Substitutions in a nanobody against a zinc ribbon protein

The target is a zinc ribbon domain-containing protein from Eubacteriales, possibly a single domain of it.

Target sequence: MFEKLHSTSQYKIVEETANGRRYCFYCDVSKTAVFTTGPVCADSPETELLLAWGQARSYFNGCSECGRWIRDEAYNIDEMKCIECAPNKIIPRFCTDCGSPLESGTDRCPRCGRQPGNRVAAG

Starting nanobody: EVQLVESGGGLVQAGGSLRLSCAASGSIFRNSNVGWYRQAPGKQRVVVASINKEGDPDYSNSVKGRFTISRDNAKNTVYLQMNSLKPEDTAVYYCWLNTRDSDDYWGQGTQVTVSS

Here is the predicted structure of the unmutated complex.
């Protein structure tokens, strides 16, 4: 387990088009969507996944302890581990309206301008 | 709006080389995935190579070892060096840009024809 990175993060195929399939990759810790690829088509499902993951990988960090793939906001950069393996002192927060990360101590979302907790989170 | 302009396509003999270039308008290039797809007549448009914002490339199996993708963030340009070209590489090659927000942008395409 701790000696190897997982091959990819968790993912779903979210669209099938004439130009191929689009993959959405999720943070393995926060369970939130991180990135949706362009259309990908290959000779085998394994190759297709690897090409799709290549488009998404730069948005993830590998946890040096558990091997999971983690968005920046759930990653302890000083320890090179996810926040489950090496908890941060600052608990990450996300906007309930748009899902954007919130800076510590701020009450307004920088993307949508709304105060978190003034609206019910969408879906 | 991002505009992508390809250049460098043409006719080449098998075994030859071509270099494709794609210039992107605006400032979003630096933080985007960029790459090349191709579409042969009667076939699906398929990924050939991509390169992420950190410069890590990925290649389809059919071109690995023969093609090299690179990016120049100062020029907002992605390149595809195509060596050891084969007739099956004949296709329209499309520049592709995929933003952090998962929006796709496509160039108009440039024809590459490899004669035997």
């Amino acid at each position: 387990m701790f000696e190897k990175l997982h091959s990819t993060s968790q993912y779903k195929i979210v669209e099938e088009t004439a130009n191929g399939r689009r993959y959405c990759f999720y943070c393995d810790v926060s369970k939130t969507a991180v990135f949706t690829t362009g259309p990908v088509c290959a000779d085998s499902p394994e190759t297709e996944l690897l090409l799709a993951w290549g488009q998404a990988r730069s948005y993830f960090n590998g946890c040096s302890e558990c091997g999971r793939w983690i968005r920046d906001e759930a990653y302890n950069i000083d320890e090179m581990k996810c926040i489950e393996c090496a908890p941060n002192k600052i608990i990450p927060r996300f906007c309930t309206d748009c899902g954007s990360p919130l800076e510590s101590g701020t009450d307004r979302c920088p993307r949508c301008g709304r105060q978190p907790g003034n609206r019910v989170a969408a879906g | 709006e991002v505009q992508l302009v390809e250049s460098g396509g043409g006719l080449v003999q098998a075994g030859g080389s071509l270099r494709l270039s794609c210039a992107a308008s605006g400032s979003i290039f630096r933080n985007s995935n960029v790459g090349w797809y191709r579409q042969a007549p009667g076939k699906q448009r398929v990924v050939v190579a991509s390169i992420n914002k950190e410069g890590d490339p990925d290649y389809s199996n059919s071109v690995k070892g023969r093609f090299t993708i690179s990016r120049d963030n100062a020029k907002n340009t992605v390149y595809l060096q195509m060596n050891s070209l084969k007739p099956e590489d004949t296709a329209v090659y499309y520049c592709w840009l995929n933003t952090r927000d998962s929006d796709d942008y496509w160039g108009q395409g440039t024809q590459v024809t490899v004669s035997s």

The site combines a helical surface (Leu51, Gly54, Gln55, Ser58, Tyr59), strand residues (Arg22, Phe35, Thr36) and loops around Asn19 and Pro39. Both chains are numbered sequentially, with no antibody numbering scheme, and residues are the nanobody's unless assigned to the target. All structures and effects here are computed, and none has been confirmed by experiment. Each mutant is built on and compared with the incumbent, the best design so far.

1. Problem: Asn33 in CDR1 hydrogen-bonds to the backbone of target Gln55, and both it and Trp96 in CDR3 pack on that residue. Would glutamate in place of Asn33 and asparagine in place of Trp96 leave binding unaffected? Solution: No, predicted binding drops sharply, and the incumbent stays. No reliable complex emerges. Disturbing two partners of Gln55 at once may be too much, though their shares cannot be separated.

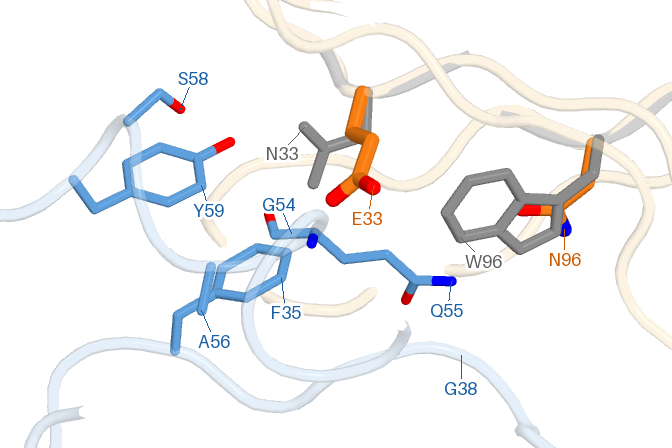
Glu33 and Asn96 overlaid on the incumbent's pose near target Gln55, with old side chains gray, new ones orange and target residues blue, as in the other close-ups. These views use one predicted model apiece and draw its polar contacts as dashes; a bond that most other predictions lack is treated as absent in the text.

2. Problem: In CDR3, Asn98 packs on target Phe35 and Asp101 grazes target Arg111. What happens with alanine in place of Asn98 and tyrosine in place of Asp101? Solution: Predicted binding gets much weaker, and both are discarded. The mutant has no dependable pose, so its contacts cannot show which substitution matters.

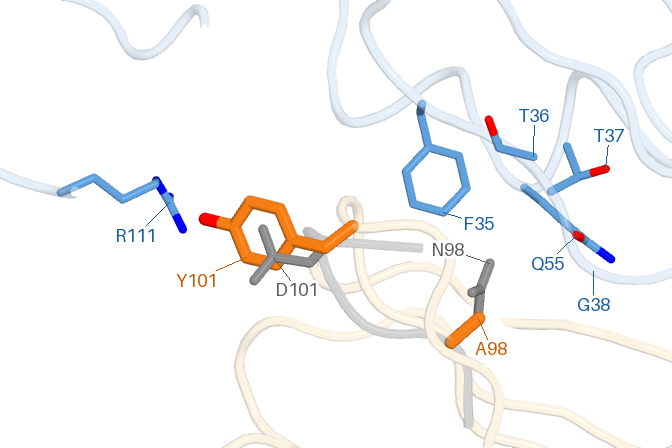
Ala98 and Tyr101 overlaid on the incumbent's pose, with target Phe35, Thr36 and Arg111.

3. Problem: Asn33 bonds to target Gln55, while Asp101 only brushes target Arg111. Would isoleucine in place of Asn33 and threonine in place of Asp101 bind better or worse? Solution: Worse than the incumbent, by prediction, so neither is kept. Ile33 packs on target Phe35 and Gln55 but cannot make the side-chain hydrogen bond, and Thr101 has no lasting contact. The extra packing may not repay the lost polar interactions.

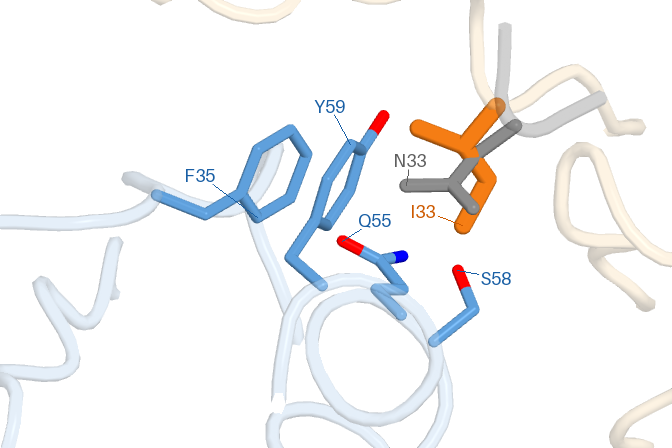
Isoleucine in place of Asn33, beside target Phe35, Gln55 and Tyr59.

4. Problem: Asn98 rests on target Phe35, and its neighbour Thr99 lightly touches target Phe35 and Tyr59. Is binding unaffected by threonine in place of Asn98 and aspartate in place of Thr99? Solution: No, it is predicted to drop, and the incumbent stands. Both new residues merely skim Phe35, and Asn52 stops packing on target Ser58. A looser fit may outweigh a new backbone hydrogen bond between Val47 and target Cys41.

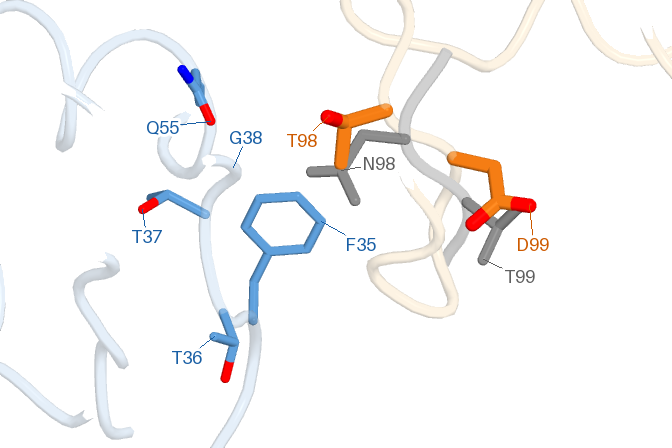
Thr98 and Asp99 near target Phe35, Thr36 and Gly38.

5. Problem: Ser50 in CDR2 just reaches target Gln55, and Asp104 in CDR3 forms a salt bridge with target Arg22. What follows from tyrosine in place of Ser50 and alanine in place of Asp104? Solution: Predicted binding falls steeply, and the mutant is dropped. No trustworthy pose is found. Alanine cannot form the salt bridge, and a tyrosine ring may crowd the helix; either could be responsible.

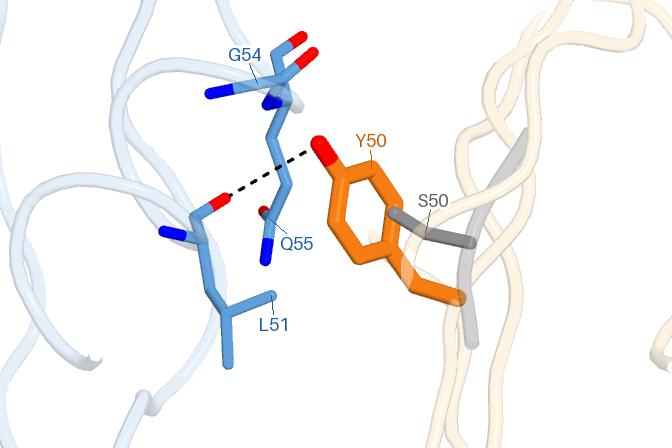
Tyrosine in place of Ser50, with target Leu51, Gly54 and Gln55.

6. Problem: Asp58 in CDR2 grazes target Gly54, and Thr99 grazes target Phe35 and Tyr59. Would glycine in place of Asp58 and isoleucine in place of Thr99 bind better or worse? Solution: Far worse in the prediction, leaving the incumbent in place. The complex cannot be modelled with confidence, and such faint original contacts do not explain why.

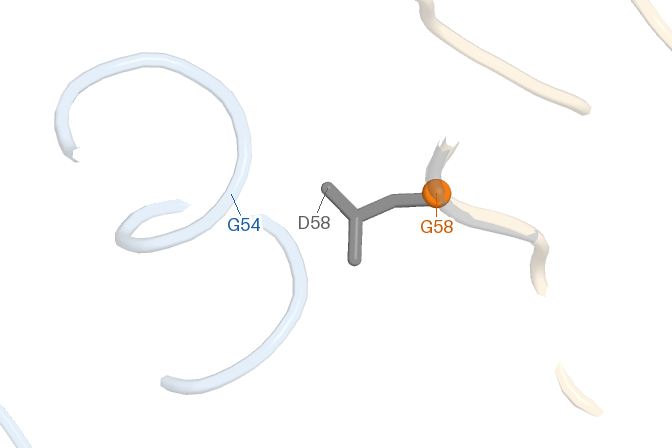
Glycine in place of Asp58, overlaid on the incumbent's pose by target Gly54.

7. Problem: The nanobody's Tyr59 in CDR2 brushes target Leu51. Ser102 in CDR3 hydrogen-bonds through its backbone to target Arg22, and also bonds to and packs on target Thr36. Would tryptophan in place of Tyr59 and glycine in place of Ser102 leave binding unchanged? Solution: No, a large drop is predicted, and neither is retained. The pose becomes uncertain. Losing serine's hydroxyl could release the target strand, but the larger ring at 59 may also contribute.

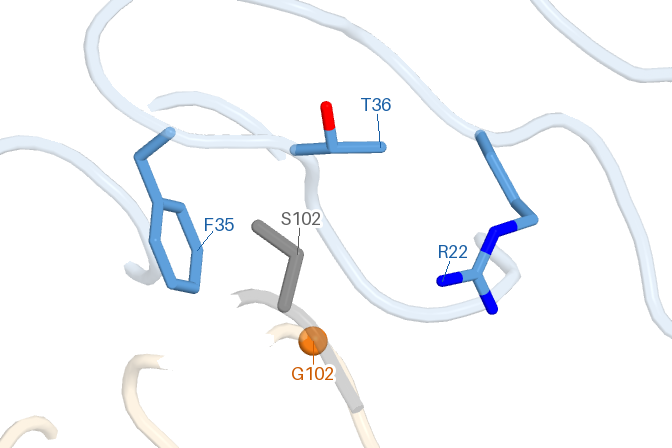
Glycine in place of Ser102, with target Arg22, Phe35 and Thr36.

8. Problem: The nanobody's Tyr59 and Asp101 make only glancing contact with target Leu51 and Arg111, respectively. What happens with phenylalanine in place of Tyr59 and serine in place of Asp101? Solution: Predicted binding weakens, so the incumbent remains. Both glancing contacts persist and offer no explanation, although losing a negative charge near Arg111 is one possibility.

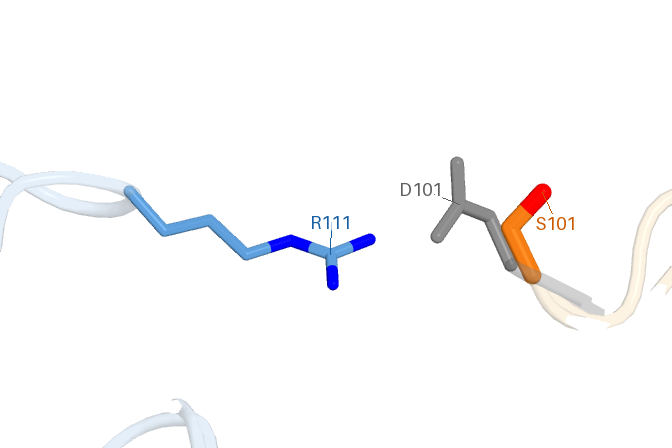
Serine in place of Asp101, near target Arg111.

9. Problem: Asn33 holds target Gln55, while Thr99 skims target Phe35 and Tyr59. Would glycine in place of Asn33 and leucine in place of Thr99 bind better or worse? Solution: Much worse, by prediction, and both are set aside. No convincing pose results. Glycine has no side chain to bond or pack with Gln55, a plausible cost, though leucine's effect is not isolated.

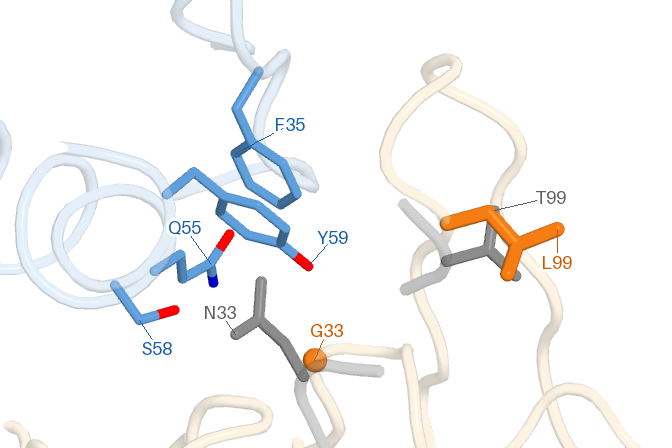
Gly33 and Leu99 with target Phe35, Gln55 and Tyr59.

10. Problem: Asp58 barely reaches target Gly54, and Asn98 packs on target Phe35. Is binding unaffected by valine in place of Asp58 and glycine in place of Asn98? Solution: No, predicted binding rises, and this mutant becomes the incumbent. Val58 packs on target Leu51, Val47 gains packing on target Val40, and Gly98 makes no steady contact. A nonpolar side chain probably suits this patch of helix better than a carboxylate, though glycine may also help by letting CDR3 settle.

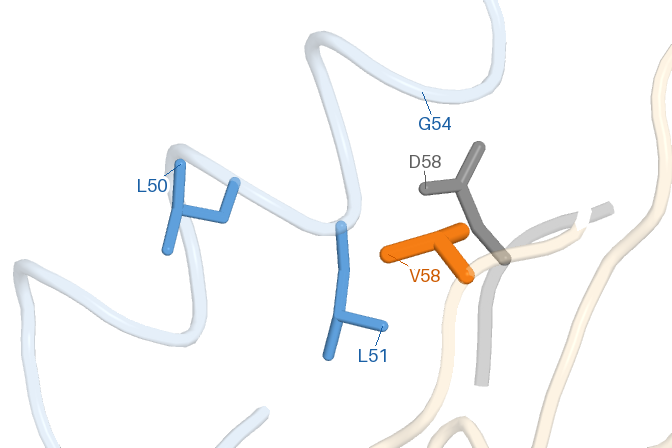
Valine in place of Asp58, with target Leu50, Leu51 and Gly54.

11. Problem: Lys53 in CDR2 lies against target Ser58 and Tyr59, and Ser102 bonds to target Arg22 and Thr36. What happens with serine in place of Lys53 and valine in place of Ser102? Solution: Predicted binding gets far weaker, and neither is carried forward. There is no reliable pose to inspect. Serine lacks lysine's reach and valine lacks serine's hydroxyl, so two separate holds may be lost.

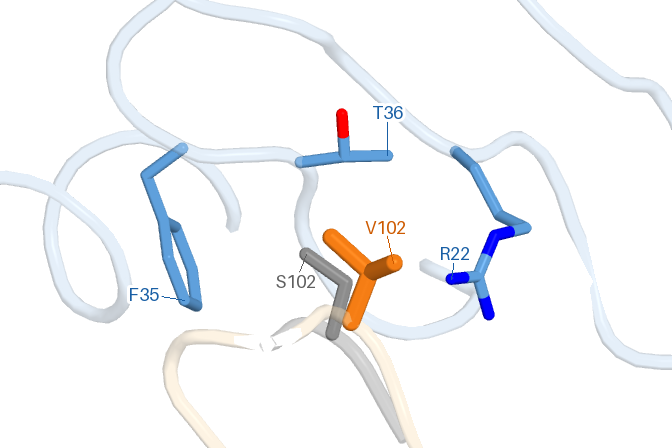
Valine in place of Ser102, overlaid on the incumbent's pose near target Arg22, Phe35 and Thr36.

12. Problem: Asn33 bonds to the backbone of target Gln55, and Arg100 in CDR3 packs on target Tyr59. Would threonine in place of Asn33 and proline in place of Arg100 bind better or worse? Solution: Better, by prediction, and both join the incumbent. Thr33 keeps the Gln55 bond, packs on target Phe35 and adds a backbone hydrogen bond to target Tyr59, on which Pro100 still packs. Asn31 and Lys53 also gain hydrogen bonds at this end of the helix, while framework contacts with target Cys41 fade. Threonine seems to combine isoleucine's packing with asparagine's bonding, and proline may stiffen the loop, but the credit cannot be divided.

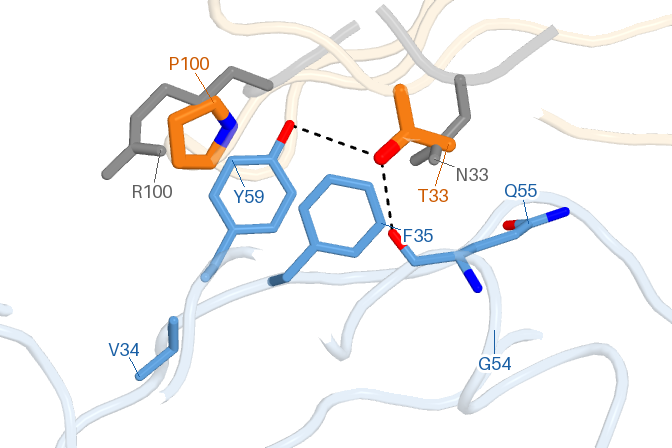
Thr33 and Pro100 with target Phe35, Gln55 and Tyr59.

13. Problem: Lys53 now bonds to the backbone of target Ser58 and packs on target Ser58 and Tyr59, while Thr99 grazes target Phe35. Would arginine in place of Lys53 and aspartate in place of Thr99 leave binding unaffected? Solution: No, it is predicted to rise, and both are adopted. Each keeps its predecessor's contacts. Pro100 gains packing on Phe35 as Trp96 loses it, and Ser102 loses a bond to target Thr36, so the contacts do not clearly explain the gain. Asp99 also appeared in the weaker mutant 4, so its effect may depend on its partners.

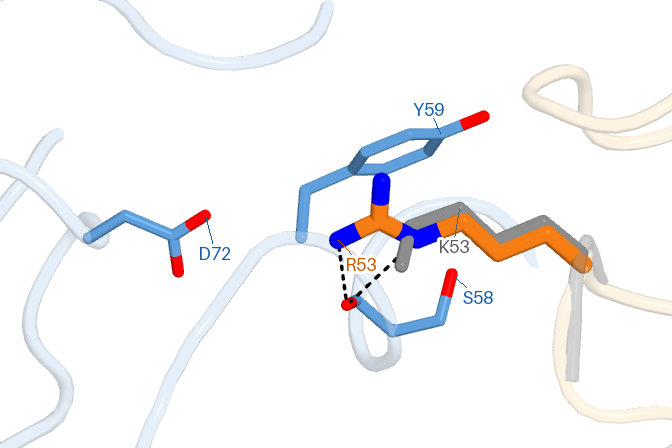
Arginine in place of Lys53, with target Ser58, Tyr59 and Asp72.

14. Problem: Thr33 hydrogen-bonds to target Gln55 and Tyr59, while the nanobody's own Tyr59 brushes target Leu51. What happens with valine in place of Thr33 and lysine in place of Tyr59? Solution: Predicted binding weakens greatly, and the incumbent stays. No credible pose is obtained. Valine has threonine's shape without its hydroxyl, which suggests that hydrogen bonding matters at 33, although a charge near Leu51 could also hurt.

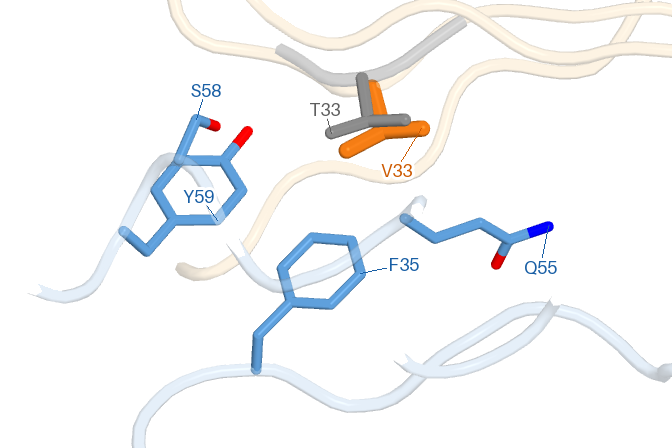
Valine in place of Thr33, overlaid on the incumbent's pose with target Phe35, Gln55 and Tyr59.

15. Problem: Asn31 in CDR1 bonds through its backbone to target Tyr59, and Arg53 engages target Ser58 and Tyr59. Would valine in place of both Asn31 and Arg53 bind better or worse? Solution: Worse, by prediction, so neither is kept. Val31 preserves the backbone bond, which needs no particular side chain. Val53 still packs on Tyr59 but loses both bonding and packing with Ser58, making it the likelier cause.

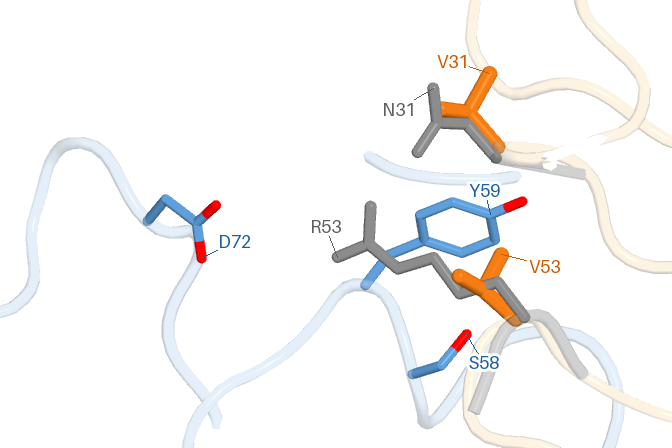
Val31 and Val53 with target Ser58, Tyr59 and Asp72.

16. Problem: Trp96 packs on target Gly38 and Gln55, and Asp99 skims target Phe35. Is binding unaffected by arginine in place of Trp96 and serine in place of Asp99? Solution: No, predicted binding drops sharply, and the mutant is rejected. Arg96 bonds to the backbone of target Thr36 and packs on target Thr37 and Gly38, but it leaves Gln55 and comes close to target Arg22. Ser99 remains peripheral. Repulsion between the arginines and loss of the aromatic ring probably outweigh the new contacts.

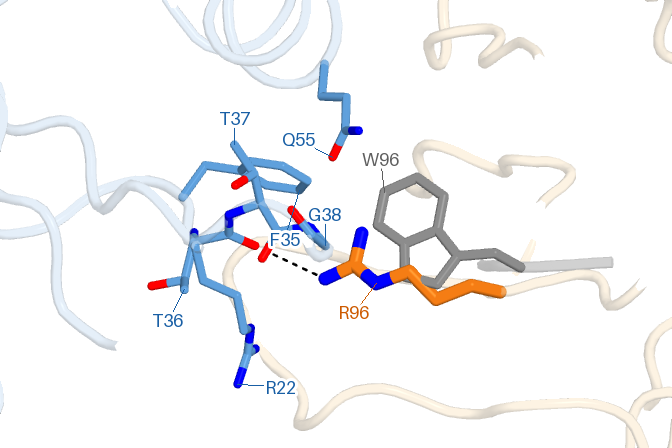
Arginine in place of Trp96, with target Arg22, Thr36, Gly38 and Gln55.

The best design is mutant 13, predicted to bind far better than the start, with a confidently modelled interface. It carries Thr33, Arg53, Val58, Gly98, Asp99 and Pro100.

Final nanobody: EVQLVESGGGLVQAGGSLRLSCAASGSIFRNSTVGWYRQAPGKQRVVVASINREGDPVYSNSVKGRFTISRDNAKNTVYLQMNSLKPEDTAVYYCWLGDPDSDDYWGQGTQVTVSS

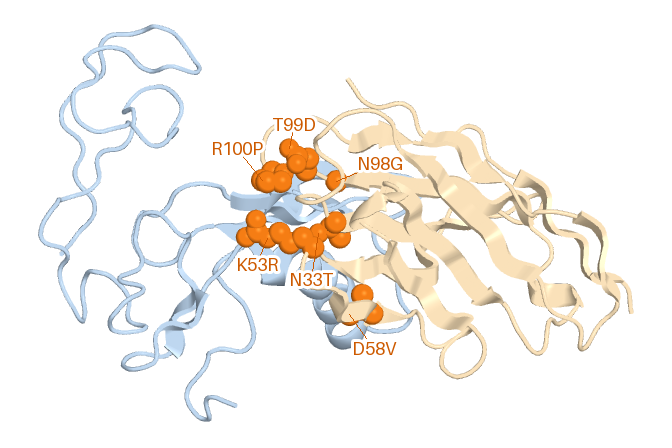
The whole final complex, with the target pale blue, the nanobody pale orange and side chains that differ from the start as orange spheres.

Since substitutions come in pairs, preferences at single positions are inferences. Along the target's helix, the predictions favor a compact hydrogen-bonding residue such as threonine at 33 for Gln55 and Tyr59, a long hydrogen-bond donor such as arginine at 53 for Ser58, and a small nonpolar residue such as valine at 58 near Leu51 and Gly54. In CDR3 they favor tryptophan at 96 against target Gly38 and Gln55, glycine at 98, proline at 100 against target Phe35 and Tyr59, and aspartate at 104 opposite target Arg22. Framework Tyr37 and Trp106, never varied, supply aromatic packing on target Pro39.

The predictions disfavor removing hydrogen bonding at 33, shortening 53, and placing a positive charge at 96 near target Arg22. They also favor leaving the nanobody's Tyr59, Asp101 and Ser102 alone: these have little or no contact in the final model, yet every mutant that alters one is predicted to bind more weakly.